Q: The target is a bacterial free methionine-R-sulfoxide reductase, with this sequence: MDATSRSASSRPYADIAARLTTSGDRASRMQAVVDALWDALHDKGVSWVGFYLHEGADELTLGPRRDKPACSPIGLHGACGKAFLSRQPLVVRDVAELGANYIACDPRDRSEVVIPVFDERGRCWGVLDVDSHEVGAFDERDVQGLRAVLAAAGL

The starting design is a 63-residue minibinder: QQKPEDIEDGMPEEDRRAYERVRKAAEAGDEEVLSNLSELERLWYEHYLKVVKNFENGLLLTR

Predicted complex (target, then binder):
């Protein structure tokens, strides 16, 4: 696999989704998603997977995740905050494009994809974030794959 | 308010050791250590400098 290969054919989202169920509370389902994504993807260009939660402040707090480095709370001016506020998935080709005030939890991170998550009433309560140390690691195929994984866990 | 040392709790052990060493050297003005950094320590020293500037401006880290 070359360093630029990150296509949906190289990331097995359907197989990952098949490992998940809608059983259990939200916290256990988040943990299951993170574990399934990490176990399958950490050697396919993914450096971190985790949830960040909105609990009523101008910040997001760390939820289930694999692995480190990780920080909490985080500001709303990064990729997670932007996806949360817009309520739209965000693909960041290069974190350098996010400006000088973006200081990442992991200085090696170069790209990420963020998927907002909603309750039954359509309120966004957080985001799923997936990072890579490589520029341009993610595209719309990853957005669709991650949505399928979240759906399989009832998220 | 978070301090530069607070981010060490979220790091893998090798990274934490490198970051702790460069942070303490910077806080002490230990130019001998800072002039003789490994590649990993240089990565974390450059990051430390940004973290300090960011916290001085009242901004959280982000993702």
């Amino acid at each position: 696999m070359d360093a630029t290969s990150r296509s949906a054919s190289s990331r097995p989202y359907a197989d990952i989704a098949a490992r998940l169920t809608t059983s259990g509370d939200r916290a256990s389902r988040m943990q299951a998603v993170v574990d399934a994504l990490w176990d399958a993807l950490h050697d396919k260009g993914v450096s971190w997977v985790g949830f960040y939660l909105h609990e009523g402040a101008d910040e997001l707090t760390l939820g289930p995740r694999r692995d480190k480095p990780a920080c909490s709370p985080i500001g709303l001016h990064g990729a997670c905050g932007k996806a949360f506020l817009s309520r739209q998935p965000l693909v960041v080709r290069d974190v350098a494009e996010l400006g000088a005030n973006y200081i990442a939890c992991d200085p090696r991170d170069r790209s990420e994809v963020v998927i907002p998550v909603f309750d039954e009433r359509g309120r966004c309560w957080g985001v799923l974030d997936v990072d890579s140390h490589e520029v341009g690691a993610f595209d719309e195929r990853d957005v669709q794959g991650l949505r399928a994984v979240l759906a399989a866990a009832g998220l | 308010q978070q301090k530069p040392e607070d981010i060490e709790d979220g790091m893998p052990e090798e990274d934490r050791r490198a970051y702790e060493r460069v942070r303490k050297a910077a806080e002490a003005g230990d130019e001998e250590v800072l002039s003789n950094l490994s590649e990993l320590e240089r990565l974390w020293y450059e990051h430390y400098l940004k973290v300090v500037k960011n916290f001085e401006n009242g901004l959280l880290l982000t993702r």

Where do they meet?

A: The binder's tail ends in Arg63, which lies against target Trp48, Tyr52 and Cys105 and forms salt bridges with Asp109, Asp129 and Asp131. The binder's fourth helix covers the target loop from Ile103 to Arg108, while an early binder loop meets target Lys68 to Ala70. These structures, and every change in binding that follows, are predictions rather than measurements.

Q: Each round is compared with the reference, the best design so far. What do D15Y, W44Q and H47E do together?

A: The variant ranks far lower, with no reliable pose. In the reference, binder Asp15 pairs with target Arg108, binder Trp44 and His47 rest on target Pro107, and His47 hydrogen-bonds to the backbone of target Ala104. Disturbing any of these could be responsible.

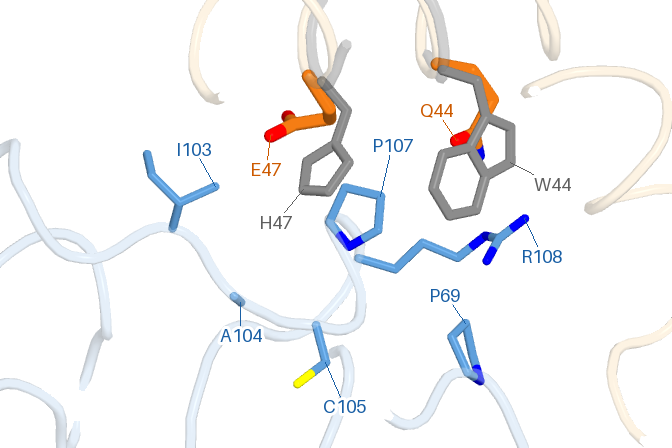
H47E and W44Q are overlaid on the earlier pose near target Pro69, Ala104 and Pro107, with old side chains gray, new ones orange and target residues blue. The close-ups each come from a single predicted structure, whose polar contacts are dashed; a bond that most other predictions lack is treated as absent in the text.

Q: What about N54A?

A: It is predicted to bind better and becomes the reference. Asn54, on the binder's fourth helix, presses against target Ile103, whereas alanine only grazes it. A smaller side chain may let the helix settle more comfortably.

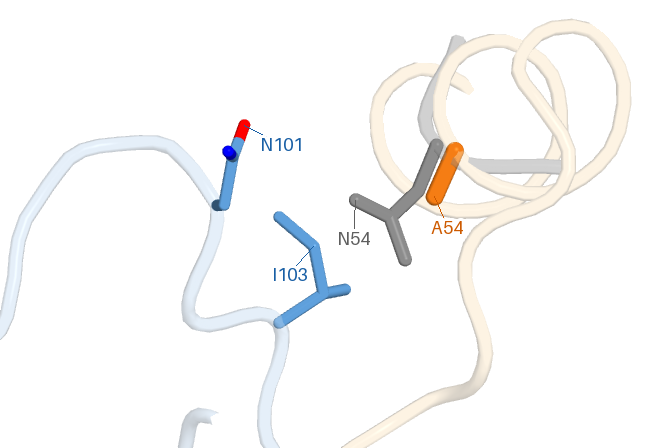
N54A is shown beside target Asn101 and Ile103.

Q: And M11L, L59E and R63K?

A: That combination ranks lower. Binder Lys63 keeps arginine's salt bridges but loses its hydrogen bond to the backbone of target Pro69. Binder Glu59 gives up most of leucine's contact with target Asn101, and binder position 11 stays peripheral. No single replacement can be blamed.

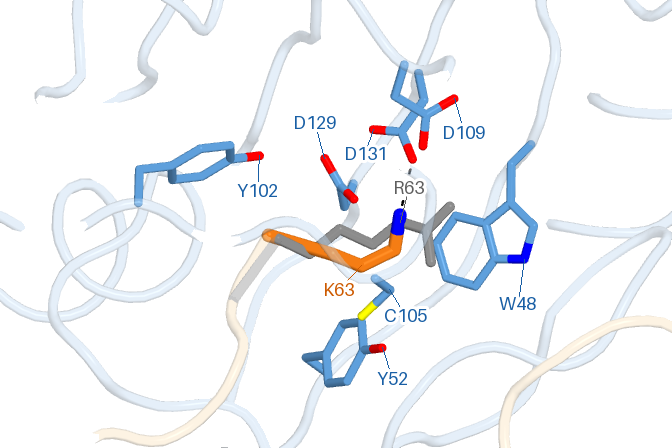
R63K is shown among target Trp48, Tyr52, Asp109, Asp129 and Asp131.

Q: How does G10S fare?

A: It ranks about level, so the reference stands. In the binder's early loop, serine keeps glycine's backbone hydrogen bond with target Ala70 and adds packing and further hydrogen bonding there, without evident benefit.

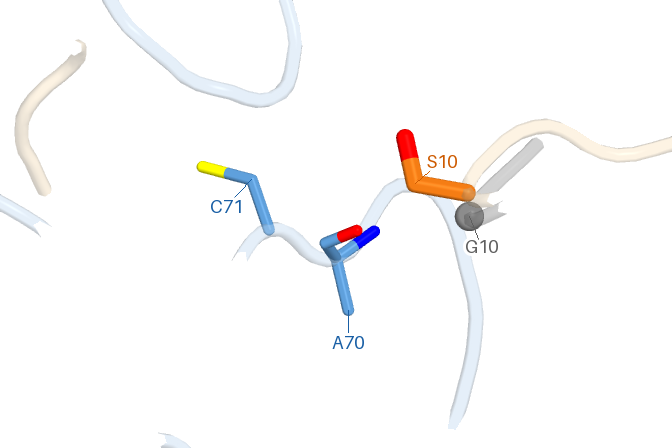
G10S is shown beside target Ala70 and Cys71.

Q: What happens with A54M?

A: Predicted binding is much worse. Methionine restores close contact with target Ile103, but its long side chain probably needs more room than this spot offers.

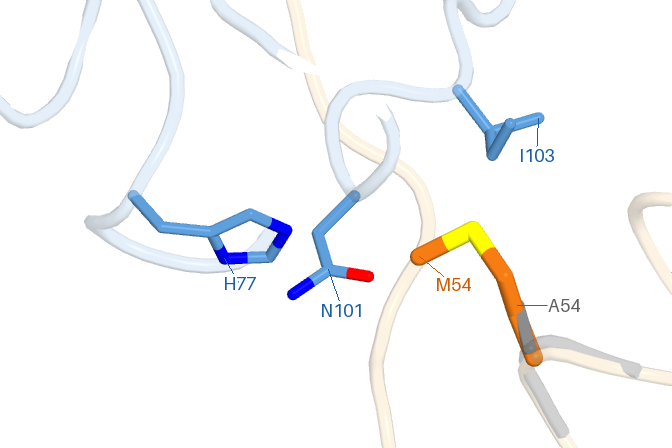
A54M is shown with target His77, Asn101 and Ile103.

Q: And G10D?

A: This replacement is computed to be favorable and joins N54A in the reference. Binder Asp10 makes the same contacts with target Ala70 as serine, plus a salt bridge to target Arg65. Since serine makes no difference, the charge pairing is the likely source of the gain.

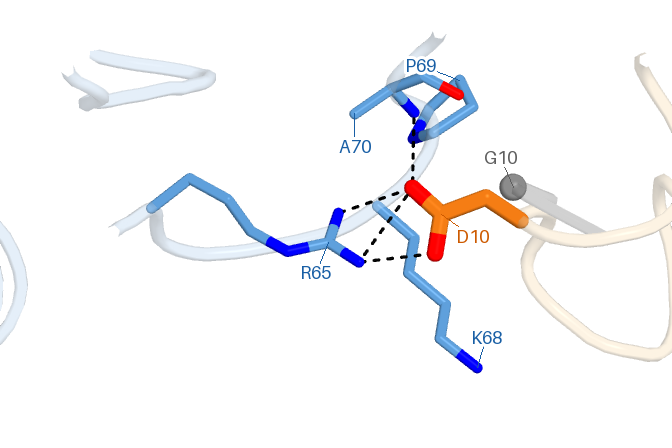
G10D is shown with target Arg65 and Ala70.

Q: What does H47L do?

A: It ranks lower. Leucine on the binder's fourth helix still covers target Pro107, but cannot make histidine's hydrogen bond to the backbone of target Ala104. Nonpolar contact alone seems a poor substitute.

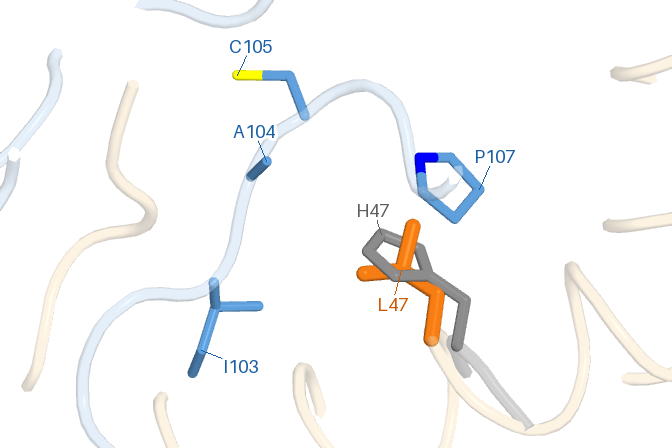
H47L is shown beside target Ala104 and Pro107.

Q: How about D15Y, W44Q and L60R?

A: Together they are computed to be strongly unfavorable. No dependable pose emerges, so the new contacts are unknown. The binder gives up the charge that pairs with target Arg108, the aromatic ring on target Pro107, and the leucine against target Pro73, Ile74 and Gly75.

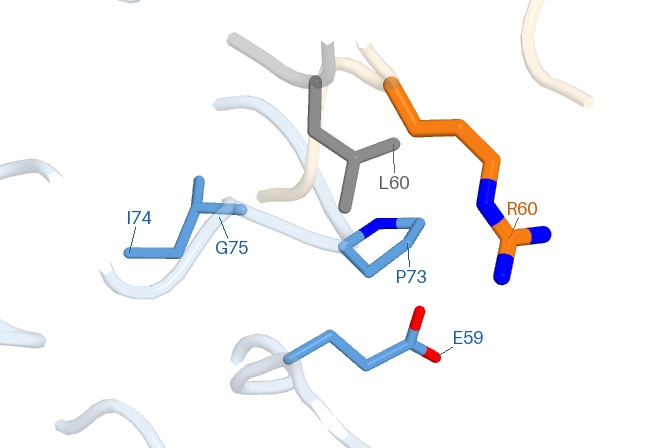
L60R is overlaid on the earlier pose near target Glu59, Pro73, Ile74 and Gly75.

Q: What comes of A54E?

A: It ranks far lower. Glutamate reaches target Asn101 and Ile103, where alanine makes little contact. As with methionine, length may be the trouble, perhaps compounded by placing a charge against nonpolar isoleucine.

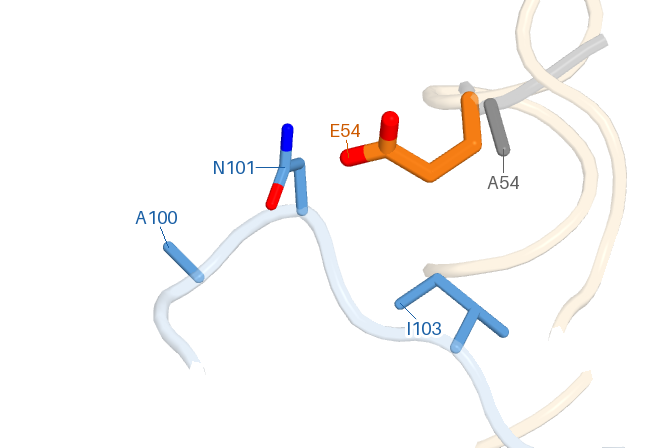
A54E is shown with target Ala100, Asn101 and Ile103.

Q: And D10G, P12S and L60Y together?

A: Predicted binding is essentially unchanged, and the reference stays. The salt bridge to target Arg65 disappears, and binder Ser12 lacks proline's snug contact with target Lys68 and Pro69. Binder Tyr60 keeps leucine's contacts and adds a hydrogen bond to target Glu59. Gains and losses may cancel, though tyrosine's own effect is not isolated.

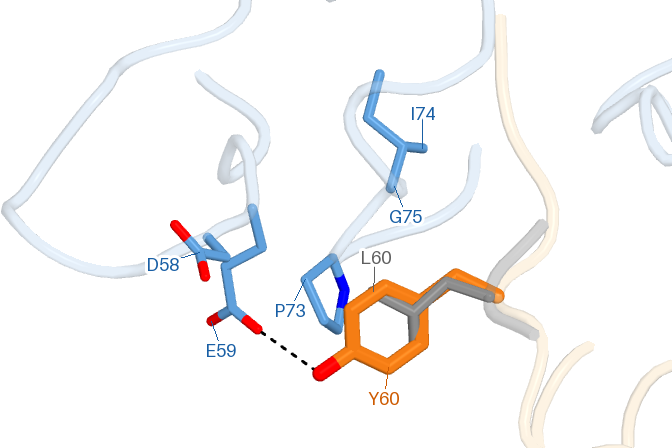
L60Y is shown with target Glu59, Pro73, Ile74 and Gly75.

Q: What about M11S?

A: The variant is predicted to bind much worse. Binder Met11 only brushes target Lys68 and Pro69, and serine still brushes Lys68, so these contacts do not explain the drop. Methionine might support the shape of the binder's own loop.

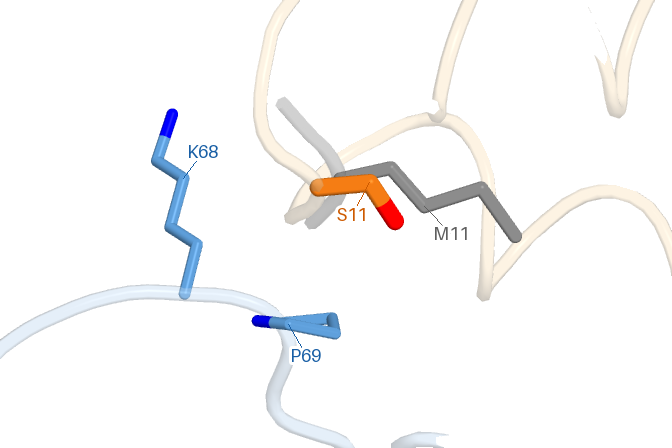
M11S is shown beside target Lys68 and Pro69.

Q: How do Q2R, D15A and L61R fare?

A: They rank far lower, and the binder cannot be placed with confidence. In the reference, binder Gln2 is marginal, but Asp15 pairs with target Arg108, and binder Leu61 nestles against target Cys71 and Ile103. Removing that salt bridge or charging that nonpolar contact could each be costly.

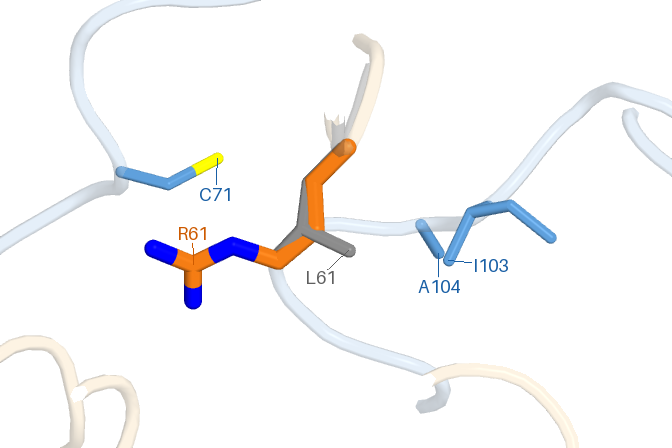
L61R is shown with target Cys71, Ile103 and Ala104.

Q: And M11D?

A: It is computed to be highly unfavorable, leaving the pose uncertain. Methionine's light contact with target Lys68 and Pro69 again explains little. Taken with serine, this suggests that the binder's loop needs a larger, nonpolar residue here.

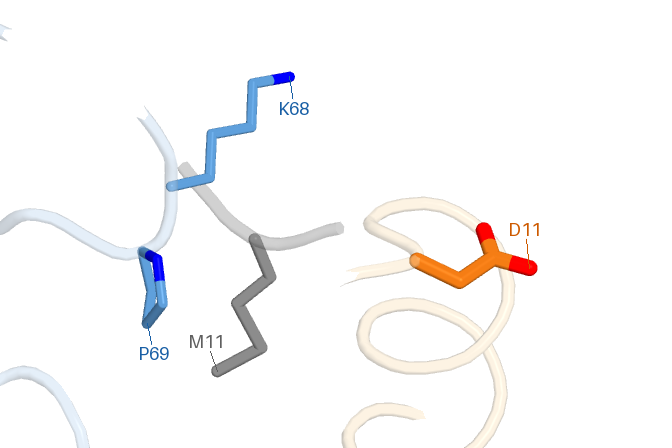
M11D is overlaid on the earlier pose near target Lys68 and Pro69.

Q: What does V51S do?

A: Predicted binding is worse. Valine and serine both just skim target Ile103 from the binder's fourth helix, although binder Thr62 loses a hydrogen bond to that residue's backbone. Valine may help hold helix and tail in place.

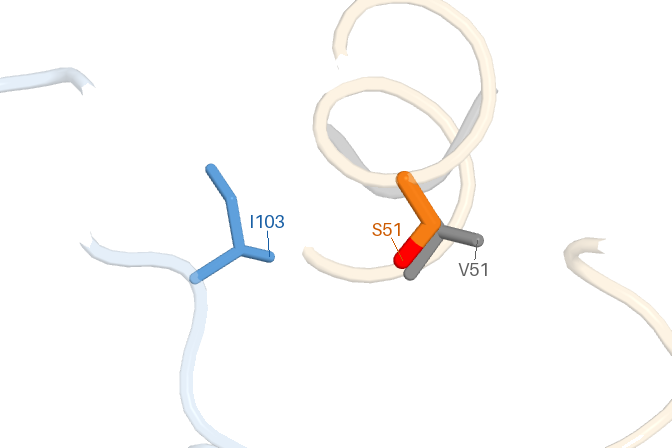
V51S is shown beside target Ile103.

Q: How about L61Y?

A: It ranks about the same and is not kept. Tyrosine in the binder's tail preserves leucine's packing against target Cys71 and Ile103 and the backbone hydrogen bond with target Gly75. Nearby contacts rearrange, apparently accommodating the ring.

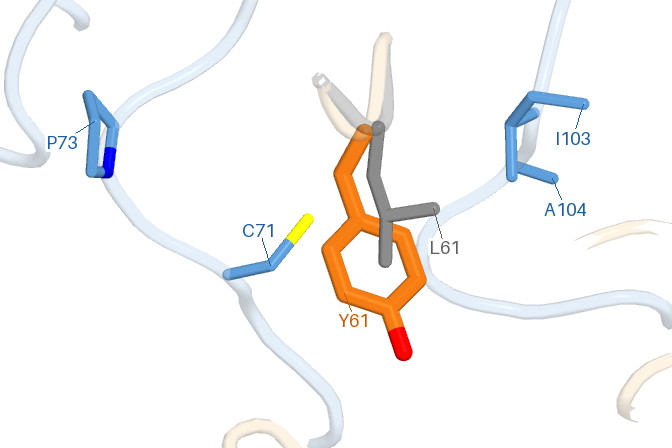
L61Y is shown with target Cys71, Pro73, Ile103 and Ala104.

Q: And P12D, A54V and T62N?

A: This variant ranks higher and becomes the reference. Binder Asn62 keeps threonine's main-chain pairing with target Ile103 and Cys105, while its side chain hydrogen-bonds to the target backbone at Gly75, His77 and Gly78 instead of Ile103. An amide, which both donates and accepts hydrogen bonds, plausibly suits that loop. Binder Val54 sits compactly against target Ile103, and binder Asp12 loses most of proline's contact with target Lys68 and Pro69. The credit cannot be divided among them.

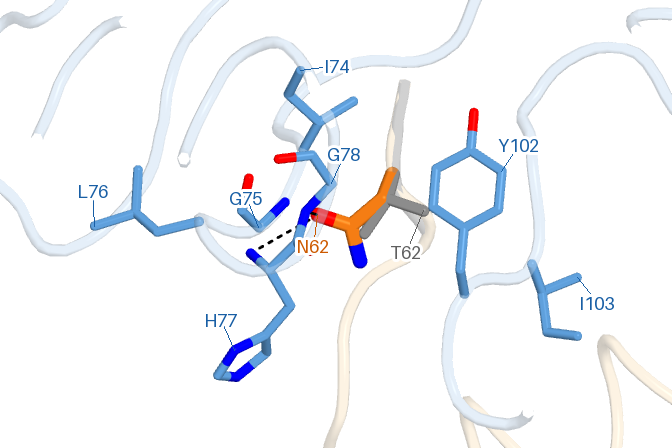
T62N is shown with target Gly75, His77, Gly78, Tyr102 and Ile103.

Q: Which design is best overall?

A: That one, carrying G10D, P12D, N54V and T62N relative to the start, and it is predicted to bind far better than the starting design. Its sequence is: QQKPEDIEDDMDEEDRRAYERVRKAAEAGDEEVLSNLSELERLWYEHYLKVVKVFENGLLLNR

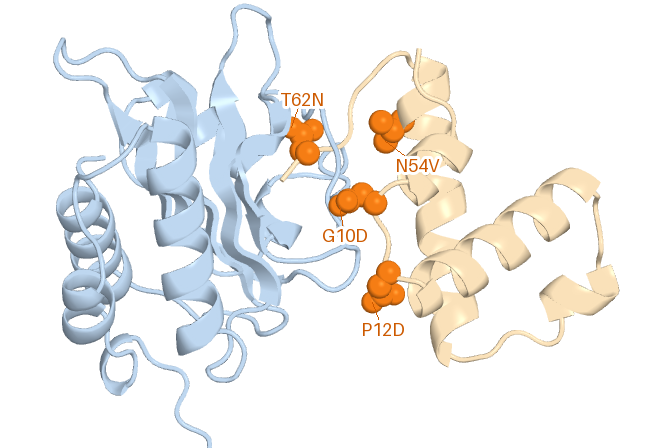
The whole final complex shows the target in pale blue and the binder in pale orange, with side chains that differ from the start as orange spheres.

Q: What does this target want from a binder?

A: The predictions favor a tail that combines nonpolar packing at positions 60 and 61, hydrogen bonds to the target backbone from position 62, and Arg63 among the target's aspartates. Leucine or tyrosine serves at 61, while support for Asn62, and for arginine over lysine at 63, comes only from combined replacements.

Elsewhere on the binder, they favor Asp10 facing target Arg65, methionine at 11, a hydrogen-bonding histidine at 47, valine at 51, and something compact at 54, such as alanine or possibly valine. Asp15 and Trp44 look worth keeping against target Arg108 and Pro107, though neither is changed alone. The predictions argue against small polar residues at binder position 11, serine at 51, and long side chains at 54, even when those touch more of the target.